The starting design was an antibody Fv set against a helix-turn-helix domain protein related to InsJ of the bacterial insertion element IS150. All structures and binding outcomes here were computed, and none was measured.

Target sequence: MEESGGRRTRDKEQELARERALVILRVRSGAMTAKQGAQALGVSRKTYYQWEERALKAMALALENRVAGRPCVSTDEEKETLRQRIRELEKKLDLAEKALEVKELLAAYEEFRDRGTKKNRRIGKKR

Starting design: VH: EVQLVESGGGLVQPGGSLRLSCAASGFTVSDYRISWVRQAPGKGLEWVASINPGEDDTDYADSVKGRFTISADTSKNTAYLQMNSLRAEDTAVYYCARVREGYNDLDLWGQGTLVTVSS VL: DIQMTQSPSSLSASVGDRVTITCRASQDILRKLAWYQQKPGKAPKLLIYSASSLESGVPSRFSGSGSGTDFTLTISSLQPEDFATYYCQQAYFRPYTFGQGTKVEIK

Co-folded model of the target and the binder:
């Protein structure tokens, strides 16, 4: 049963979610460590990584090229079919999410650190 | 009823030791981070230490690091603050408080226990 | 460590006055800020968490606002039971430091 102030509760939940997203982005950009991110979110480090993974999956899903949408009021059977399609798409998203994560992390680190030595190229050349 | 009750305060000489207890009732202490906060007479609040018993995770203020040790005994539903090498500036009322998961505010406080380091 | 600075350190006000207390963080803490009320001889009591969320059982005349580094506690119409010391606390990174307090006194 909704307690008093149900609309205020929903608004606060949205604000909390936005705040959590900002913390995750600050960790991913290098502005804070994962330990600090867990502290700011008030959770364990294990929970932090679980939330981070969930957030990145959702972000990747939102950034896919989408088919032109049609508003749809669905029955429970139609919702079950859509849920099955979502589960299938989530499996495909796993690989895409990792690729995006690696590219963003490497770009951020390389731009601000001395990766210009190209040691890996020199080492790989000999053999 | 959900509450925290501190005990173990008293008068101690400089260099001495004292152990404070923070007994929880109405909730399981291992489900929460527990903090100690102190207040010197006539002064403001100072965070001292915290523990998350479920993760064996502790933190200390610089002013007490190396001298104070926070611990918990989940079978007794109690957190402890072991205070060694006490100094006059450690004189304060010591509160224990429960940290609300996700928000980090202190939503439940004990009544406090007074520690007086003589002189 | 994140320093929290409250202003003013004390104030005098009459019943019915609108009272505003500010708290400034030394760095961006998002909305990870709590406000506490403490009366002499008593433990602190939580009023506001997450900058603006009112704790259950706290009168609606109390409100909080702000984000980032600048935060405000407002009492819209001061009551006799509101004469107390108020503390802010950042809830962003450990150590979760407190402001130095603001004493609200009877004029």
């Amino acid at each position: 049963m909704e307690e008093s102030g149900g609309r205020r509760t929903r608004d606060k939940e949205q604000e909390l979610a936005r705040e959590r997203a900002l913390v995750i982005l600050r960790v991913r950009s290098g502005a804070m460590t994962a330990k600090q991110g867990a502290q700011a979110l008030g959770v364990s480090r294990k929970t932090y990584y679980q939330w981070e993974e969930r957030a990145l999956k959702a972000m990747a899903l939102a950034l896919e090229n989408r088919v032109a949408g049609r508003p749809c009021v669905s029955t429970d059977e139609e919702k079950e079919t859509l849920r099955q399609r979502i589960r299938e798409l989530e499996k495909k998203l796993d690989l895409a999410e990792k690729a995006l994560e690696v590219k963003e992390l490497l770009a951020a680190y390389e731009e601000f650190r001395d990766r210009g030595t190209k040691k890996n190229r020199r080492i790989g050349k000999k053999r | 009823e959900v509450q925290l009750v501190e005990s173990g305060g008293g008068l101690v000489q400089p260099g001495g030791s004292l152990r404070l207890s923070c007994a929880a009732s109405g909730f399981t202490v291992s489900d929460y981070r527990i903090s100690w906060v102190r207040q010197a007479p006539g002064k403001g609040l100072e965070w001292v230490a915290s523990i998350n018993p479920g993760e064996d995770d502790t933190d200390y203020a610089d002013s007490v690091k190396g001298r104070f040790t926070i611990s918990a005994d989940t079978s007794k539903n109690t957190a402890y603050l072991q205070m060694n090498s006490l100094r006059a500036e450690d004189t304060a009322v010591y509160y224990c408080a429960r940290v609300r998961e996700g928000y980090n505010d202190l939503d439940l406080w004990g009544q406090g226990t007074l520690v007086t380091v003589s002189s | 460590d994140i320093q929290m600075t409250q202003s003013p350190s004390s104030l005098s006000a009459s019943v019915g006055d609108r009272v505003t207390i500010t708290c400034r963080a030394s760095q961006d803490i998002l909305r990870k800020l709590a406000w506490y009320q403490q009366k002499p001889g008593k433990a602190p009591k939580l009023l506001i968490y997450s900058a603006s969320s009112l704790e259950s059982g706290v009168p609606s005349r109390f409100s909080g606002s702000g984000s980032g580094t600048d935060f405000t506690l407002t009492i819209s119409s001061l009551q006799p039971e509101d004469f107390a010391t108020y503390y802010c606390q950042q809830a962003y990174f450990r150590p979760y430091t407190f402001g130095q307090g603001t004493k609200v006194e009877i004029k």

Numbering is sequential along each chain. Light CDR-L1 lay against a target helix, with light D28, R31 and K32 forming salt bridges to target R26, E15 and E19, respectively. CDR-L3 covered the target stretch from M32 to A40. The heavy chain reached target L16 and the loop holding G42 and S44, where heavy E55 made a hydrogen bond to the serine.

## Candidate 1: light L30F

Light L30, in CDR-L1, rested against target E19 and R26. With phenylalanine there, the design was a much poorer predicted binder. No reliable pose emerged, but a rigid ring may have been too bulky for a spot on the helix that accommodated leucine.

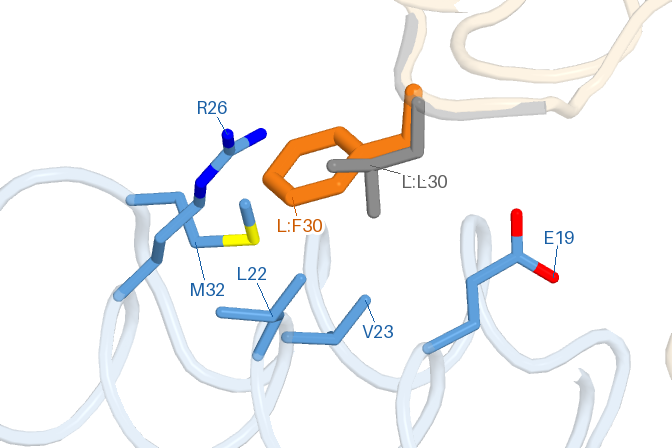
Light L30F overlaid on the earlier pose near target E19, V23 and R26, with the old side chain gray, the new one orange and the target blue. Throughout, dashed lines are the polar contacts of just the one model drawn; the text goes by what most predictions agree on, which may be fewer bonds.

## Candidate 2: light S53G, Y92V and F93V

Light S53 only grazed target K12. In CDR-L3, light Y92 hydrogen-bonded to target R26 and the A40 backbone, while light F93 lay against target M32, Q36 and A40.

Computed binding went down, and the complex could not be placed with confidence. Valine cannot reproduce the tyrosine's side-chain hydrogen bond, a plausible cost, though the changes were not separated.

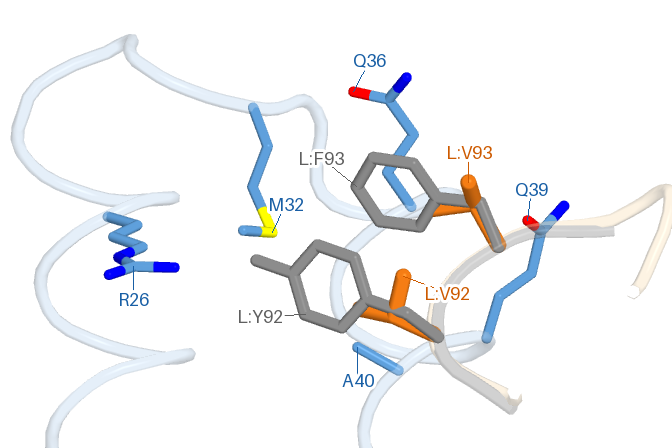
Light Y92V and F93V overlaid on the earlier pose beside target R26, M32, Q36 and A40.

## Candidate 3: light R31Y, K32H and A91L

Light R31 and K32 paired with target E15 and E19, and the lysine also bonded to the target A40 backbone. Light A91 just brushed that alanine.

The result was a large predicted loss, with no dependable pose. Rings in place of flexible, charged side chains, together with a larger residue at light 91, may have crowded the interface. No single change could be blamed.

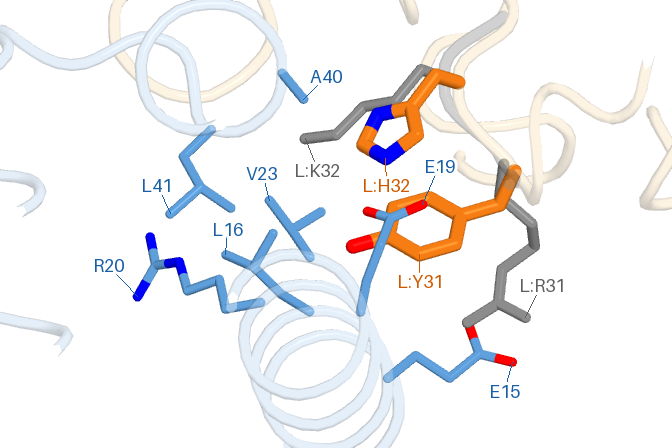
Light R31Y and K32H overlaid on the earlier pose near target E15, E19 and A40.

## Candidate 4: heavy N104I, light S53Q and light F93Q

Heavy N104, in CDR-H3, hydrogen-bonded to the target Q39 backbone. Light S53 skimmed target K12, and light F93 covered target M32, Q36 and A40.

This candidate came out far behind in the prediction, and its placement was uncertain. Isoleucine has no side-chain hydrogen-bond donor and glutamine offers less nonpolar surface than phenylalanine, so either could have contributed.

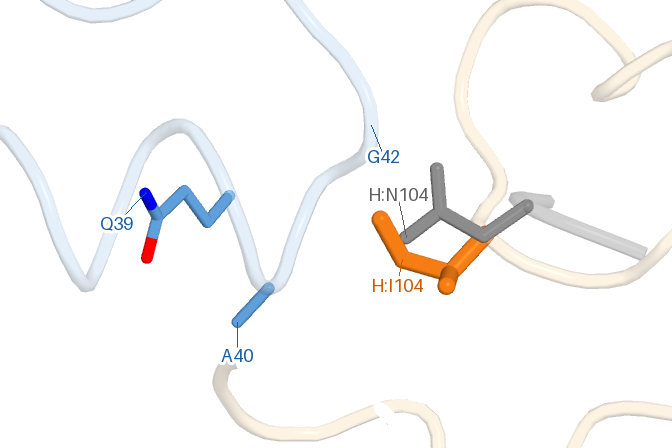
Heavy N104I beside target Q39, A40 and G42.

## Candidate 5: light S53L

Here light S53, in CDR-L2 and scarcely reaching target K12, was changed alone. Computed binding stayed about level. The leucine did lie against K12, but contact with a flexible lysine at the edge of the site apparently added little. The starting design remained the current lead.

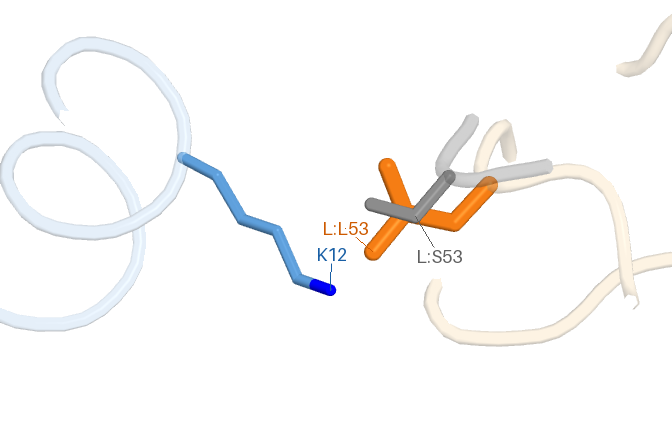
Light S53L next to target K12.

## Candidate 6: heavy G102Y

Heavy G102, in CDR-H3, made a main-chain hydrogen bond with target G42 and had no side chain to offer. The tyrosine version was a better predicted binder and became the current lead.

The pose shifted, the G42 bond survived, and the new ring settled against target V43 and W51. Covering these hydrophobic residues while keeping the backbone pairing probably explained the gain.

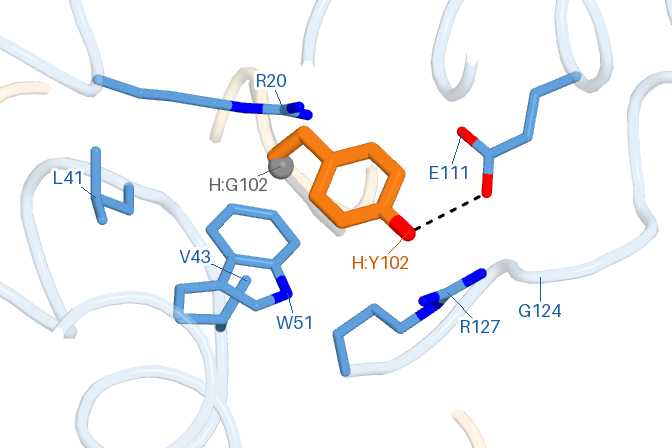
Heavy G102Y near target L41, V43 and W51, with the old binder overlaid on the new pose.

## Candidate 7: heavy P53I

Heavy P53, in CDR-H2, had no lasting contact with the target. The prediction was essentially unchanged, and the change was not kept. Isoleucine found no steady partner either. The salt bridge from light K32 to target E19 disappeared without evident cost, suggesting that it was dispensable.

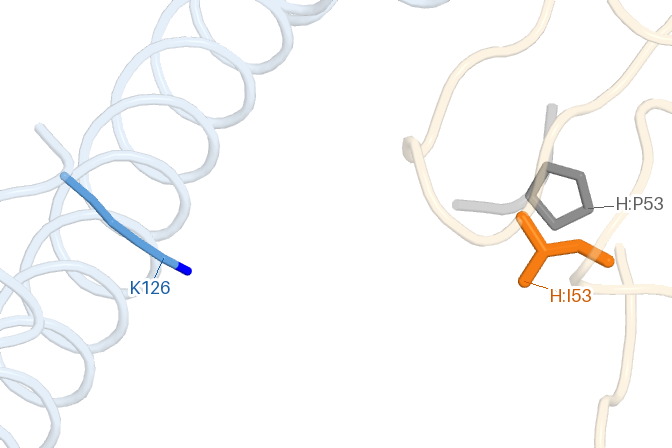
Heavy P53I with target K126.

## Candidate 8: light S56N

Light S56, in CDR-L2, made no consistent target contact. Asparagine brought neither a predicted gain nor a loss, so the current lead stood. The new side chain also stayed unengaged, as might be expected of a polar swap outside the interface.

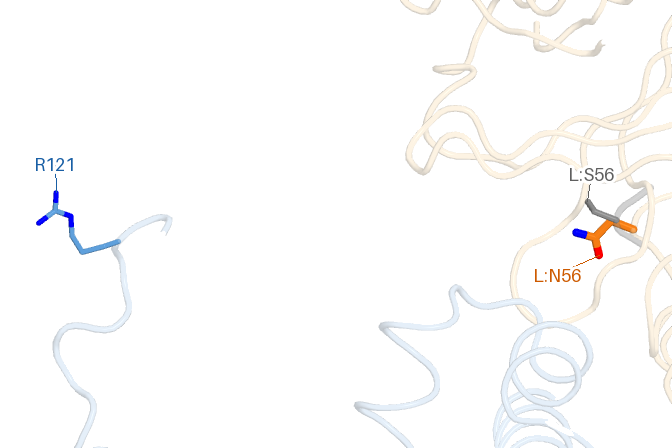
Light S56N with target R121.

## Candidate 9: heavy N52Q, heavy N104H and light Y49W

Heavy N52 had no steady partner, heavy N104 bonded to the target Q39 backbone, and light Y49, a framework residue, grazed target K12.

Computed binding fell sharply, leaving no trustworthy pose. Histidine can form hydrogen bonds, but its ring may not have matched asparagine's geometry. The other enlarged side chains could also have been responsible.

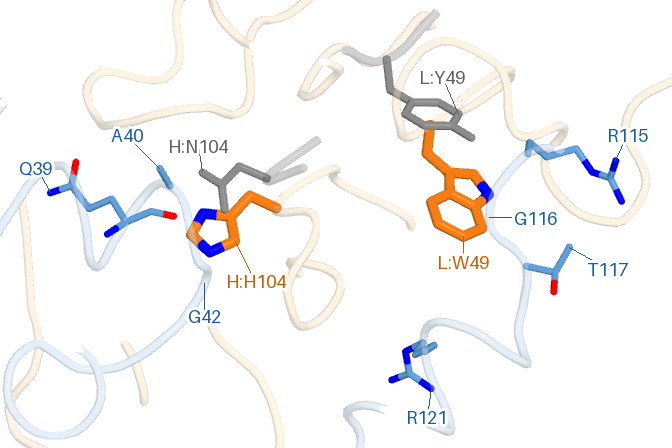
Heavy N104H and light Y49W, shown with target Q39, A40, G42 and R115.

## Candidate 10: heavy D59E

Heavy D59, in CDR-H2, lay just within reach of target K35 and Q39. The candidate finished about even with the current lead in the prediction and was set aside. In a shifted pose, glutamate only brushed Q39, so the longer acid gained no salt bridge to the lysine.

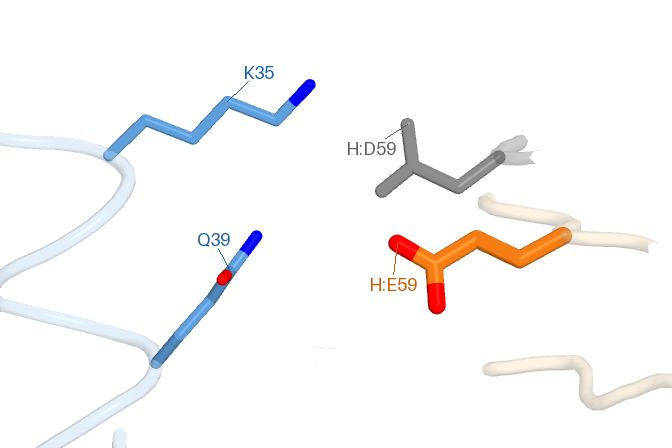
Heavy D59E near target K35 and Q39.

## Candidate 11: heavy R100M

Heavy R100 sat in CDR-H3 without steadily touching the target. Removing its charge left computed binding much the same, and the change was dropped. Methionine made no stable contact either. The pose moved, and light K32 again lost its salt bridge to target E19 with no apparent penalty.

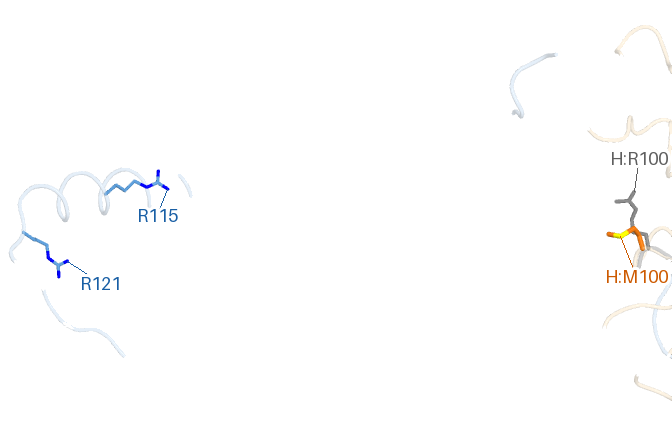
Heavy R100M with target R115 and R121.

## Candidate 12: heavy Y102V, heavy Y103F and light F93Y

Heavy Y102 bonded to target G42 and covered V43 and W51, while heavy Y103 leaned on target L16. Light F93 by then touched target M32 and Q36.

This was a far poorer predicted binder, and it took a different pose. Heavy V102 met target L16, E19, R20, L41 and W51, and heavy F103 met target E15, L16 and E19. Light Y93 hydrogen-bonded to target K35 and lay against Q39. These new contacts seemingly failed to make up for the earlier arrangement, including its G42 backbone bond.

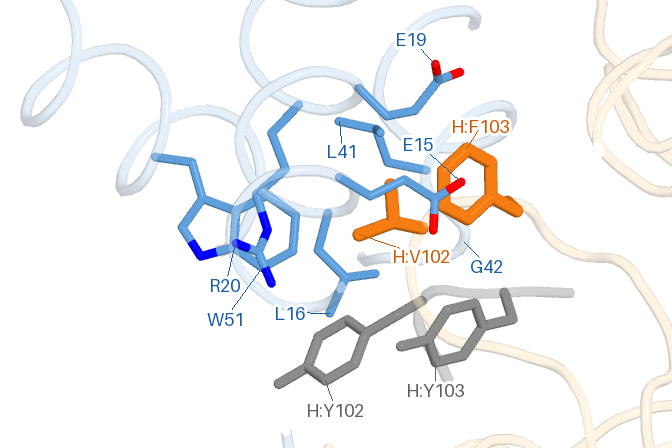
Heavy Y102V and Y103F among target E15, L16, E19, L41 and W51.

## Candidate 13: heavy E101D, Y102L and N104P

In CDR-H3, heavy E101 skimmed target G42, heavy Y102 engaged target G42, V43 and W51, and heavy N104 bonded to the target Q39 backbone.

A large predicted loss followed, with no well-defined pose. Proline cannot donate a hydrogen bond and may have distorted the loop, while leucine lacked the tyrosine's flat ring. Their separate effects remained unknown.

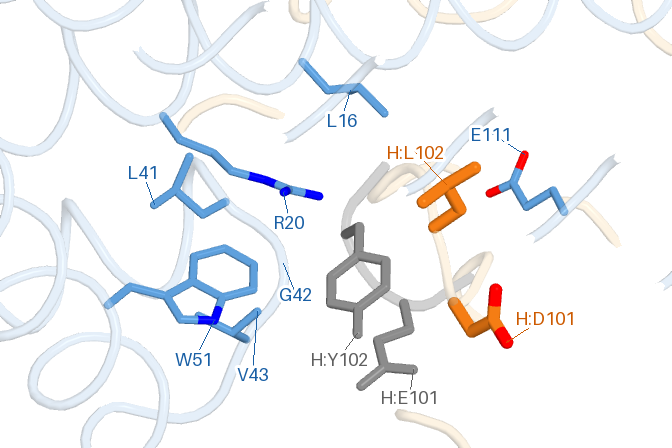
Heavy Y102L and E101D near target G42, V43 and W51.

## Candidate 14: light S50T, F93L and Y96R

Light S50 had no regular target contact, light F93 rested on target M32 and Q36, and light Y96 only just reached target Q39. The combination came out ahead in the prediction, and all three changes entered the current lead.

In the shifted pose, light R96 hydrogen-bonded to the target Q39 backbone, light L93 kept contact with Q36, and light T50 had no steady partner. Heavy N104 gained a bond to the target A40 backbone, while light K32 lost its E19 salt bridge. Carbonyls near a helix end are often available to donors such as arginine and asparagine, which may explain the gain, although no change was tested alone.

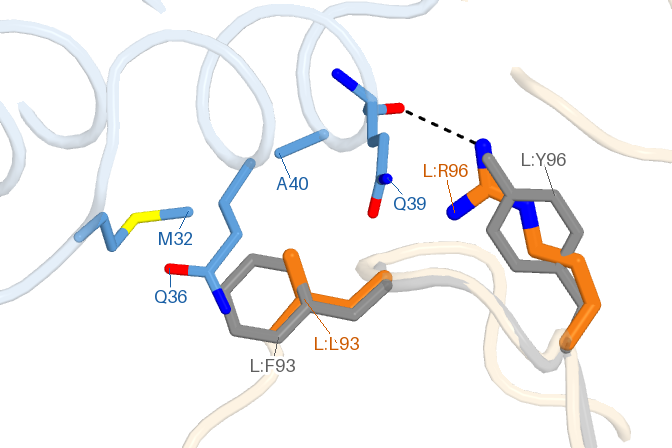
Light F93L and Y96R beside target M32, Q36, Q39 and A40.

## Candidate 15: light Y92P

Light Y92 hydrogen-bonded to target R26, lay against M32 and A40, and paired with the A40 backbone. Computed binding dropped steeply with proline, and no convincing pose was found. Proline lacks the ring, hydroxyl and backbone NH of tyrosine and constrains the loop, so it probably disrupted several interactions at once.

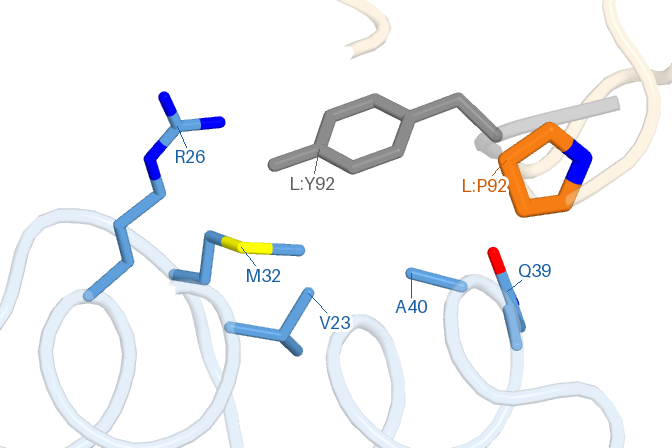
Light Y92P overlaid on the earlier pose near target R26, M32 and A40.

## Candidate 16: light R31S

Light R31 lay against target E15 and E19, with a salt bridge to E15 and a hydrogen bond from its own backbone to E19. Serine gave a predicted gain and was kept.

The E15 salt bridge was gone, but light S31 retained the backbone bond and added another hydrogen bond to E19. As the pose shifted, light T50 met target L16 and made a backbone hydrogen bond with K12, and light S52 also bonded to K12. The smaller side chain probably let CDR-L2 approach the helix.

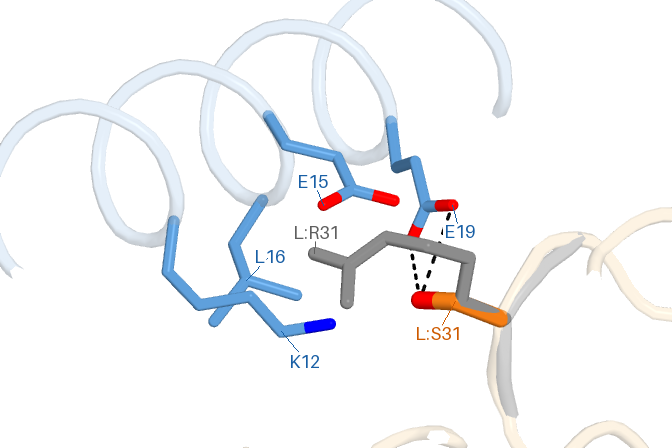
Light R31S near target K12, E15, L16 and E19, with the old binder overlaid on the new pose.

## The final design

Candidate 16 was the best overall, a far better predicted binder than the start, with a confidently modelled interface. It carried heavy G102Y and light R31S, S50T, F93L and Y96R.

Final design: VH: EVQLVESGGGLVQPGGSLRLSCAASGFTVSDYRISWVRQAPGKGLEWVASINPGEDDTDYADSVKGRFTISADTSKNTAYLQMNSLRAEDTAVYYCARVREYYNDLDLWGQGTLVTVSS VL: DIQMTQSPSSLSASVGDRVTITCRASQDILSKLAWYQQKPGKAPKLLIYTASSLESGVPSRFSGSGSGTDFTLTISSLQPEDFATYYCQQAYLRPRTFGQGTKVEIK

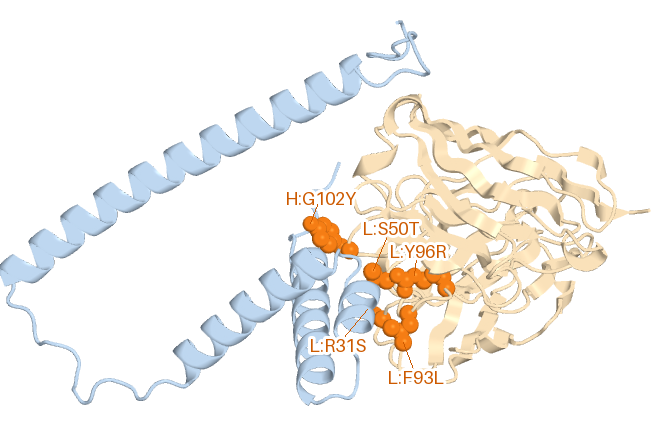
The final complex, with the target pale blue, the binder pale orange and side chains that differ from the start as orange spheres.

## What this target wanted

The predictions favored hydrogen bonds to the target backbone at Q39, A40 and G42, supplied by heavy Y102 and N104 and light K32, Y92 and R96. They favored tyrosine at heavy 102 to cover target V43 and W51, and at light 92 to reach target R26 and M32. Asparagine at heavy 104 looked worth preserving, though its replacements always came with other changes. Leucine at light 93 was likewise supported only in combination.

Along the target helix bearing E19, the predictions preferred leucine to phenylalanine at light 30 and small, polar serine to arginine at light 31. The salt bridges to target E15 and E19 appeared expendable, while the one from light D28 to target R26 persisted untested.

The computed results argued against proline at light 92 and, less certainly, against added bulk elsewhere in CDR-L1 or replacing several CDR-H3 residues together. Single changes at heavy 53, 59 and 100 or light 53 and 56 offered no predicted benefit.